User: The target is a DUF2384 domain-containing protein from Chromatiales: MTLAVATNNASKDKAMVLAKALFNAGRGLGLSQTLIGRIVGKNRSTITRSGVDPESQNGQLALLLVRCYRSLYALMDGNEEQMKHWMHTPNRHTGGIPAEQMLSVAGLVHVYDYLEAIRGKV
The starting binder is a nanobody: QVQLVESGGGVVQTGDSLMLSCTVSGHTFNIKAMGWFRQTPRKQREFVAAIFVSTGLTIYGNSVKGRFTVSRDNAKNMVYLRMNSLKPEDTAVYFCAVFLPPYGDIESPEGYNYWGQGTQVTVSS

Computed backbone of the complex, before any changes:
């Protein structure tokens, strides 16, 4: 009982930490909380109340979105206006509008892969 | 040109585990993801699982979530499907496939460019 309770509290804490990072990333990228829910496959109210378990499929998608945010933040020296512009502007290298591409799992991975590749070149 | 060969199929009992393998060869550097599908006679291919090469992200069909695990061995160009807690409903021909496009629906067979010949899995009651 004691170990199981402690493990559940630690898992809840990690899930809430990820939810906070996810919503912060969405705000910086110009993505609504509803749109973030569609990207990670968990609705906004559930994310707020219960968080996102990093070990779950939803959590792995959330981590990818957070990493996209961090990569773009580094590339643009923290200029959130430039970051939001990039997210909503057609990009010939990714093949579409990044914010729209992220609505599918393959598109999210594609945008992530692009950002990691150009970050390594800068 | 990508070539895929599945192996590991066979006849097992309800509740058993089985691991399928897929060897991938040819021009593999553009592969975005590797997937498993299954098919019974007179039915369309059903999505089972996929794994993305760059991130290791895994996606599962609802009917196998929690029971099946997809994994990959980069060094050997192999993808695996470990199937636990098998049921008669899992009886099918299992196909390995590769997803090359930068976008599209990972769960739709129309998005996959190359397919293996399939391996039969039969789960007895």
């Amino acid at each position: 009982m004691t170990l199981a309770v402690a493990t559940n509290n630690a898992s809840k804490d990690k899930a809430m930490v990820l939810a906070k990072a996810l919503f912060n990333a969405g705000r910086g990228l110009g993505l609504s909380q509803t749109l973030i829910g569609r990207i990670v496959g968990k609705n906004r109210s559930t994310i707020t109340r219960s968080g996102v378990d990093p070990e779950s499929q939803n959590g792995q998608l959330a981590l990818l979105l957070v990493r996209c945010y961090r990569s773009l933040y580094a590339l643009m020296d923290g200029n959130e206006e430039q970051m939001k512009h990039w997210m909503h502007t057609p990009n010939r290298h990714t093949g579409g509008i990044p914010a729209e591409q992220m609505l599918s799992v393959a598109g999210l991975v594609h945008v992530y892969d692009y950002l990691e590749a150009i970050r390594g070149k800068v | 040109q990508v070539q895929l060969v599945e192996s590991g199929g066979g006849v097992v009992q309800t509740g058993d585990s089985l691991m399928l393998s897929c060897t991938v060869s040819g021009h593999t550097f553009n592969i975005k993801a590797m997937g498993w599908f299954r098919q019974t006679p007179r039915k369309q291919r059903e999505f089972v699982a996929a794994i993305f090469v760059s991130t290791g992200l895994t996606i599962y069909g609802n009917s196998v979530k929690g029971r099946f695990t997809v994994s990959r061995d980069n060094a050997k160009n192999m993808v695996y499907l470990r199937m636990n807690s098998l049921k008669p409903e899992d009886t099918a021909v299992y196909f390995c496939a590769v997803f090359l496009p930068p976008y599209g629906d990972i769960e739709s067979p129309e998005g996959y460019n190359y397919w293996g010949q399939g391996t039969q899995v039969t789960v007895s009651s």
Where do they meet?

Advisor: At a mostly helical site. Numbering each chain sequentially, the binder's CDR2 puts Phe52 against target Val105, Ala106 and Val109, with Ser54, Thr55, Leu57 and Ile59 making further contacts. In CDR3, Phe99 meets target Ala106 and Pro102 meets target His110. Every structure, gain and loss here is a computational estimate, not a measurement.

User: Does Phe52Lys make the binder more or less sticky?

Advisor: Far less sticky, the prediction says. The ring's contacts with target Val105, Ala106 and Val109 give way to no reliable pose. This greasy patch probably cannot accommodate a charge.

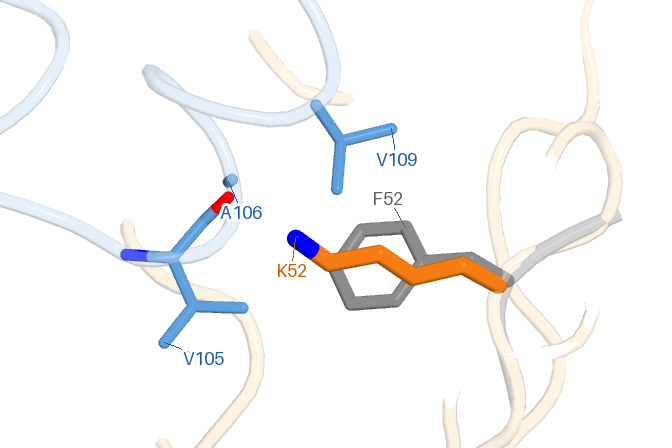
Phe52Lys overlaid on the earlier pose near target Val105, Ala106 and Val109, with the old side chain gray, the new orange and target residues blue. In every panel, a dashed line is a polar contact in that particular model; the text goes by what most predictions agree on, which may be fewer bonds.

User: What consequence does Tyr103Glu have for binding?

Advisor: Predicted binding becomes stronger. This CDR3 tyrosine only grazes target Ala106, whereas glutamate rests against target Gln101 and hydrogen-bonds to it, plausibly because a carboxylate pairs well with an amide. This design becomes the current lead.

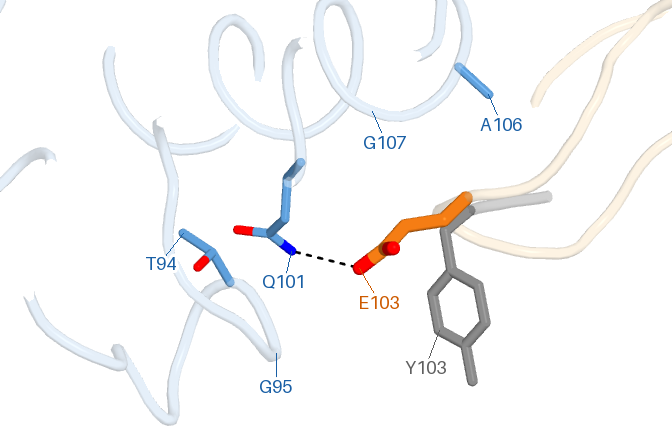
Tyr103Glu near target Gln101 and Ala106.

User: What verdict would you give Phe52Leu + Gly104Asn?

Advisor: Very unfavourable; predicted binding falls far below the current lead's, with no dependable pose. Leucine may cover the hydrophobic patch less fully, or asparagine may crowd the spot where glycine brushes target Ser104 and Ala106. Either could be responsible.

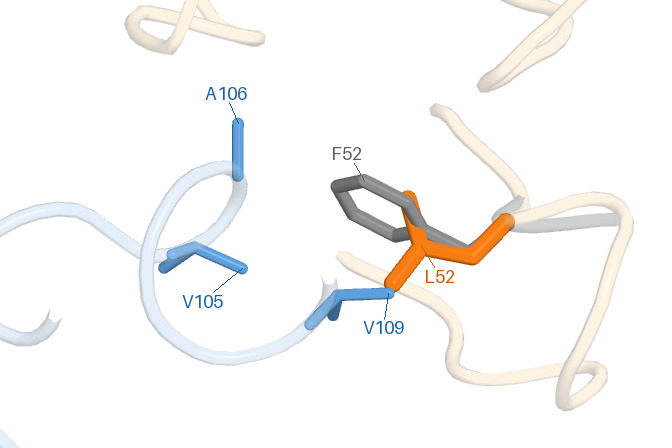
Phe52Leu overlaid on the earlier pose near target Val105, Ala106 and Val109.

User: Is Ser54Asn an upgrade?

Advisor: No, a predicted downgrade. Serine hydrogen-bonds to target Asp113, while asparagine hardly meets it. The longer side chain can also donate hydrogen bonds, but apparently has the wrong geometry here.

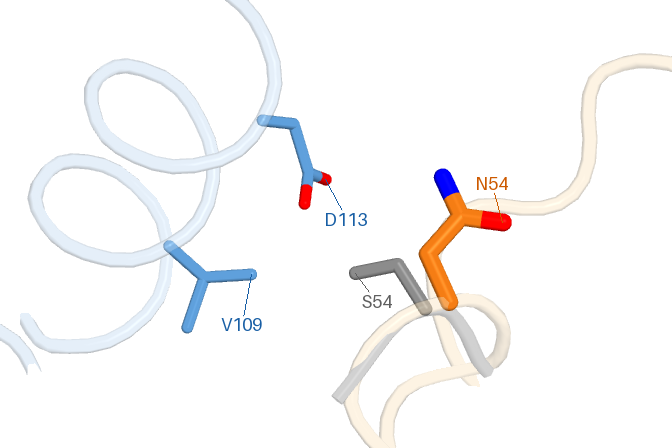
Ser54Asn near target Val109 and Asp113.

User: Does Pro102Gly + Glu103Asp tighten or loosen the modelled complex?

Advisor: It loosens it greatly. Proline's contact with target His110 and glutamate's bond to target Gln101 disappear, and neither replacement keeps a steady contact. Glycine has no side chain to offer and aspartate may fall short, though their effects cannot be separated.

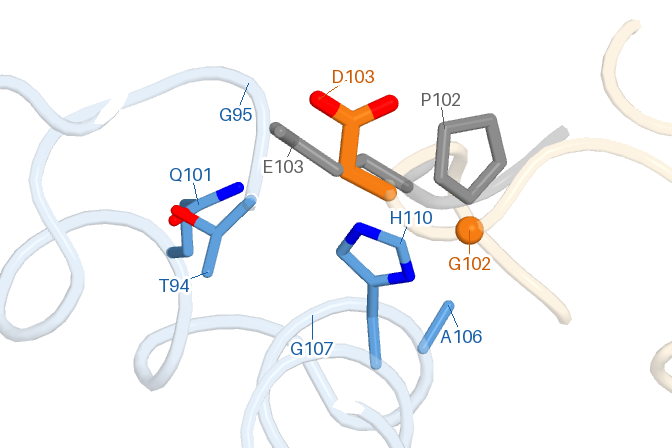
Pro102Gly + Glu103Asp near target Gln101 and His110.

User: What does Leu57Phe do to affinity?

Advisor: It lowers predicted affinity. Like leucine, phenylalanine lies against target Gln60 and Leu61, and it also reaches Val105. The contacts therefore don't explain the loss; perhaps the rigid ring fits less comfortably.

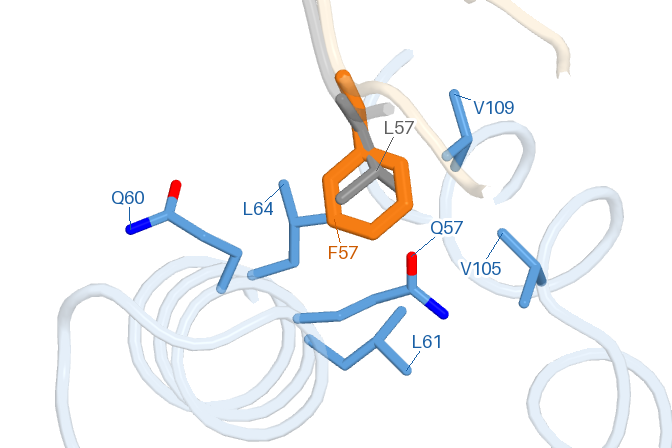
Leu57Phe near target Gln60, Leu61 and Val105.

User: With Phe99Thr, does the binder become more or less sticky?

Advisor: Much less sticky, by the prediction, and its placement becomes uncertain. Phenylalanine covers target Ala106, which small, polar threonine probably cannot do. The ring may also support CDR3's shape.

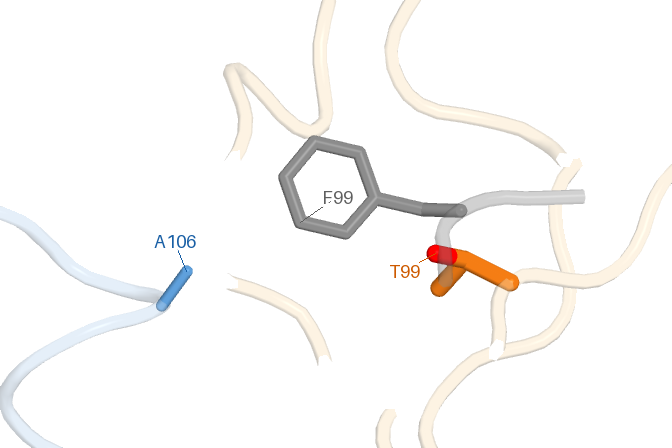
Phe99Thr near target Ala106.

User: How does Ser54Phe affect binding?

Advisor: Predicted binding becomes far weaker, with no convincing pose. Phenylalanine cannot replace serine's hydrogen bond to target Asp113. Considering asparagine too, this position seems to need something small as well as polar.

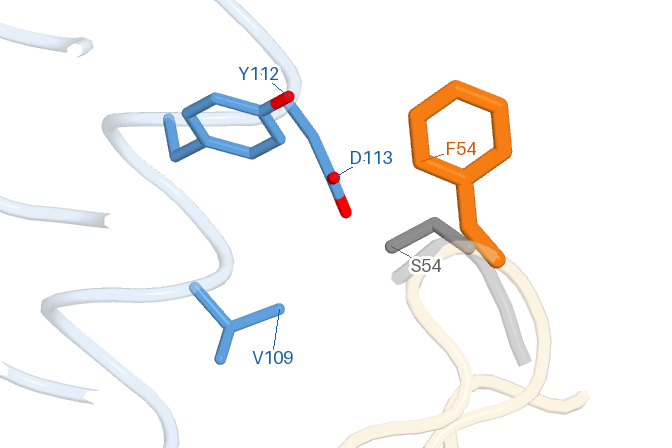
Ser54Phe near target Val109, Tyr112 and Asp113.

User: What is your verdict on Phe52Arg?

Advisor: Strongly unfavourable; predicted binding plunges and the pose is unresolved. As with lysine, a charged group replaces the ring on target Val105, Ala106 and Val109, which have no polar side chains to compensate for burying it.

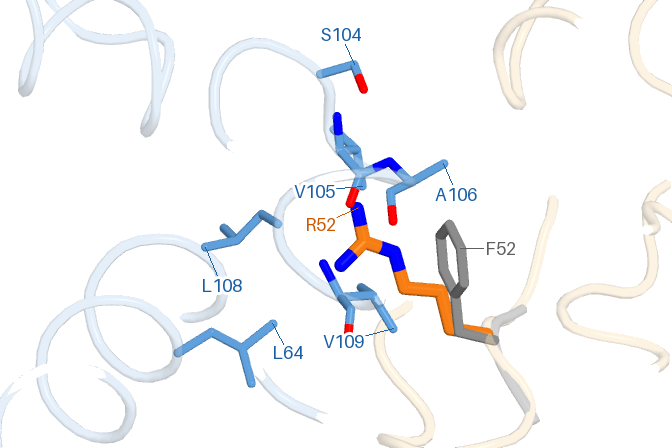
Phe52Arg overlaid on the earlier pose near target Val105, Ala106 and Val109.

User: Is Pro102Ile an upgrade?

Advisor: Yes, a predicted upgrade, and now the current lead, with Glu103 retained. Isoleucine keeps proline's contact with target His110. Elsewhere, the backbone of binder Gly104 gains a hydrogen bond to target Ser104, while binder Leu57 eases away from target Gln60. Removing proline's constraint may let CDR3 settle better while preserving nonpolar contact.

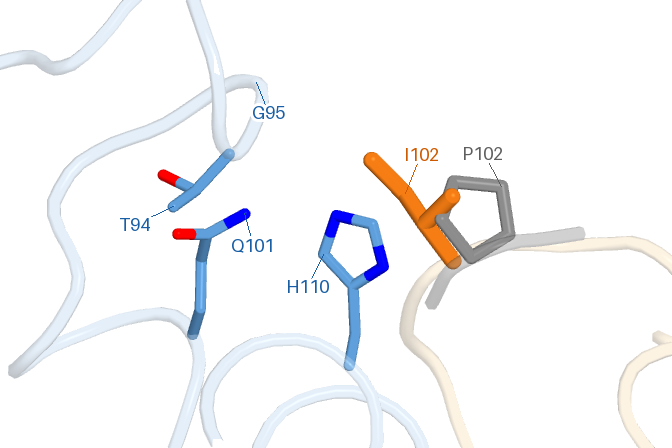
Pro102Ile near target Gln101 and His110.

User: Does Thr55Glu + Gly104Ile tighten or loosen the modelled complex?

Advisor: It loosens it sharply, leaving no trustworthy pose. In the current lead, threonine rests on target Tyr112 and glycine bonds to target Ser104. Glutamate might be repelled by the nearby target Asp113, or isoleucine might obstruct the backbone's close approach.

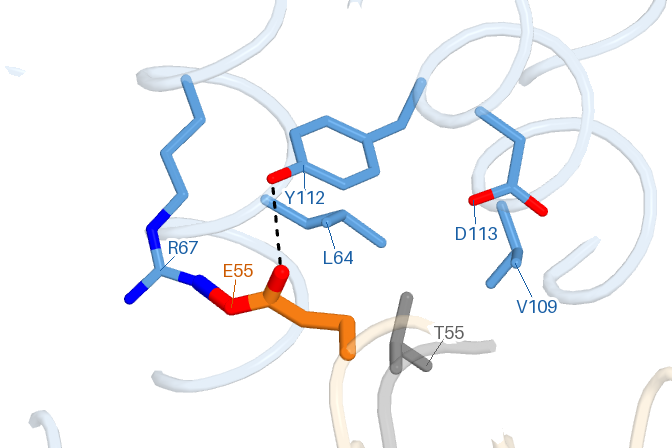
Thr55Glu near target Tyr112 and Asp113.

User: What does Phe52Arg + Ile102Asn do to affinity?

Advisor: It lowers predicted affinity greatly, and the binder has no clear placement. Both the ring on the hydrophobic patch and the isoleucine on target His110 are replaced. Arginine alone already causes a large predicted loss, so this says little about asparagine.

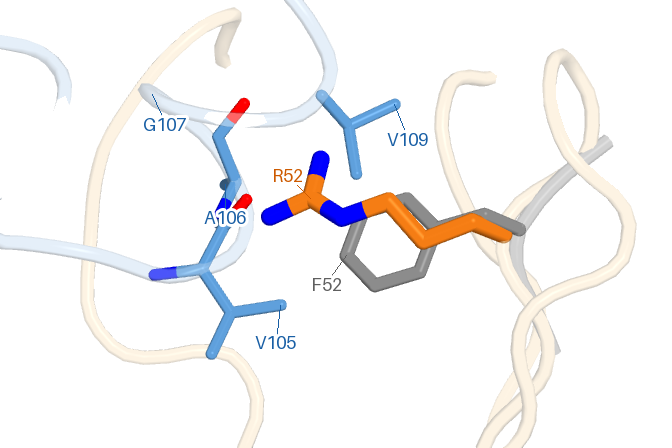
Phe52Arg overlaid on the earlier pose near target Val105, Ala106 and Val109.

User: Is the Ser54Asp + Leu57Lys design more or less sticky?

Advisor: It is predicted to be far less sticky, without a settled pose. Aspartate would face target Asp113 with like charge where serine donates a bond. Lysine would bring charge where leucine lightly touches target Gln60, Leu61, Leu64, Val105 and Val109, a mostly nonpolar group. Both could contribute.

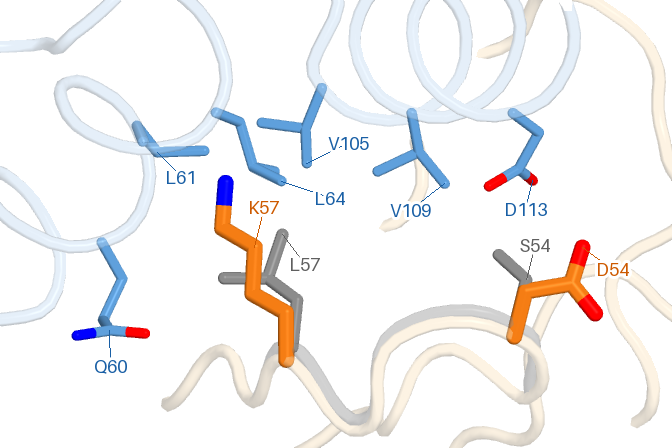
Ser54Asp + Leu57Lys overlaid on the earlier pose near target Leu61, Leu64 and Asp113.

User: What follows for binding from Phe52Tyr + Ile59Val?

Advisor: Predicted binding becomes much weaker, and no reliable pose emerges. Tyrosine adds a hydroxyl at the hydrophobic patch, while valine shortens a side chain that meets target Gln57 and Val105. Both look conservative, so the fit may be exacting, but neither is isolated.

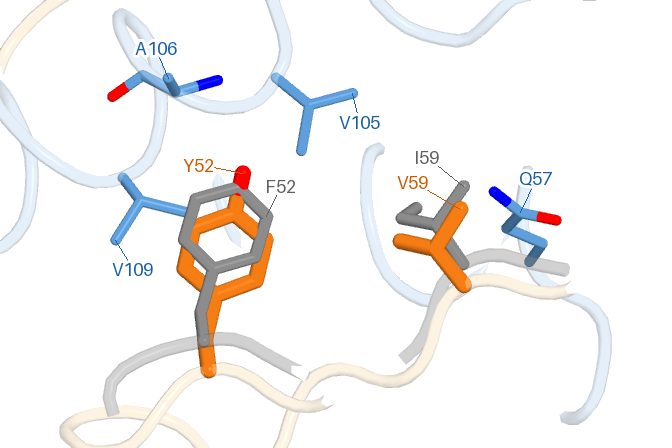
Phe52Tyr + Ile59Val overlaid on the earlier pose near target Gln57, Val105 and Val109.

User: What verdict would you give Thr58Lys + Pro101Arg?

Advisor: Favourable; predicted binding goes up, and both mutations join the current lead. At binder position 58 in CDR2, lysine only skims target Gln57, as threonine does. At position 101 in CDR3, neither proline nor arginine holds a steady contact. The contacts don't explain the gain, and neither mutation can be credited alone.

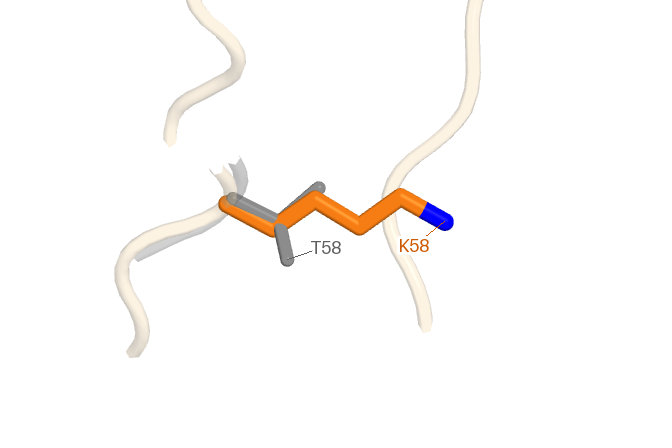
Thr58Lys, with no target residue close enough to be drawn.

User: Which design is best overall?

Advisor: The one carrying Thr58Lys + Pro101Arg + Pro102Ile + Tyr103Glu: QVQLVESGGGVVQTGDSLMLSCTVSGHTFNIKAMGWFRQTPRKQREFVAAIFVSTGLKIYGNSVKGRFTVSRDNAKNMVYLRMNSLKPEDTAVYFCAVFLRIEGDIESPEGYNYWGQGTQVTVSS

It is predicted to bind far better than the starting nanobody, with a confidently modelled interface. Binder Leu57 again rests on target Gln60 and Leu61, and the backbone of framework Tyr60 hydrogen-bonds to target Gln57. Glu103's bond to target Gln101 is no longer among the main contacts.

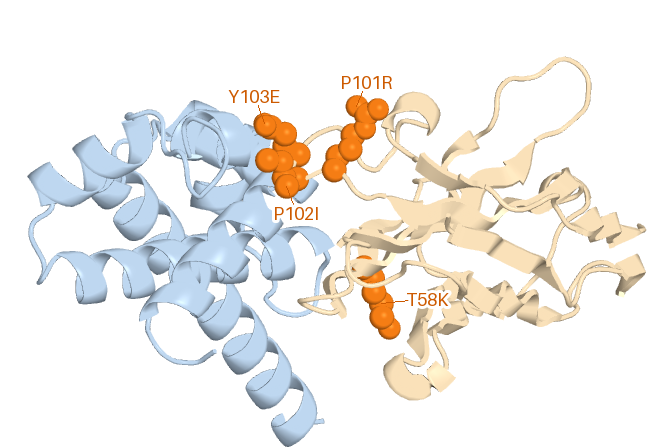
The final complex, with the target pale blue, the binder pale orange and side chains that differ from the start as orange spheres.

User: So what does this target want from a binder?

Advisor: The predictions favor nonpolar cover for target Val105, Ala106 and Val109, supplied by binder Phe52 and Phe99 and flanked by Leu57 and Ile59. They favor a small hydrogen-bond donor, Ser54, facing target Asp113, with Thr55 against target Tyr112. In CDR3, they prefer isoleucine to proline at 102, beside target His110, and glutamate to tyrosine at 103. Gly104 bonds to target Ser104 through its backbone and seems worth keeping, although it changes only in pairs. Lys58 and Arg101 are supported only together.

The predictions argue against positive charge at binder position 52, larger side chains at 54, phenylalanine at 57 and threonine at 99.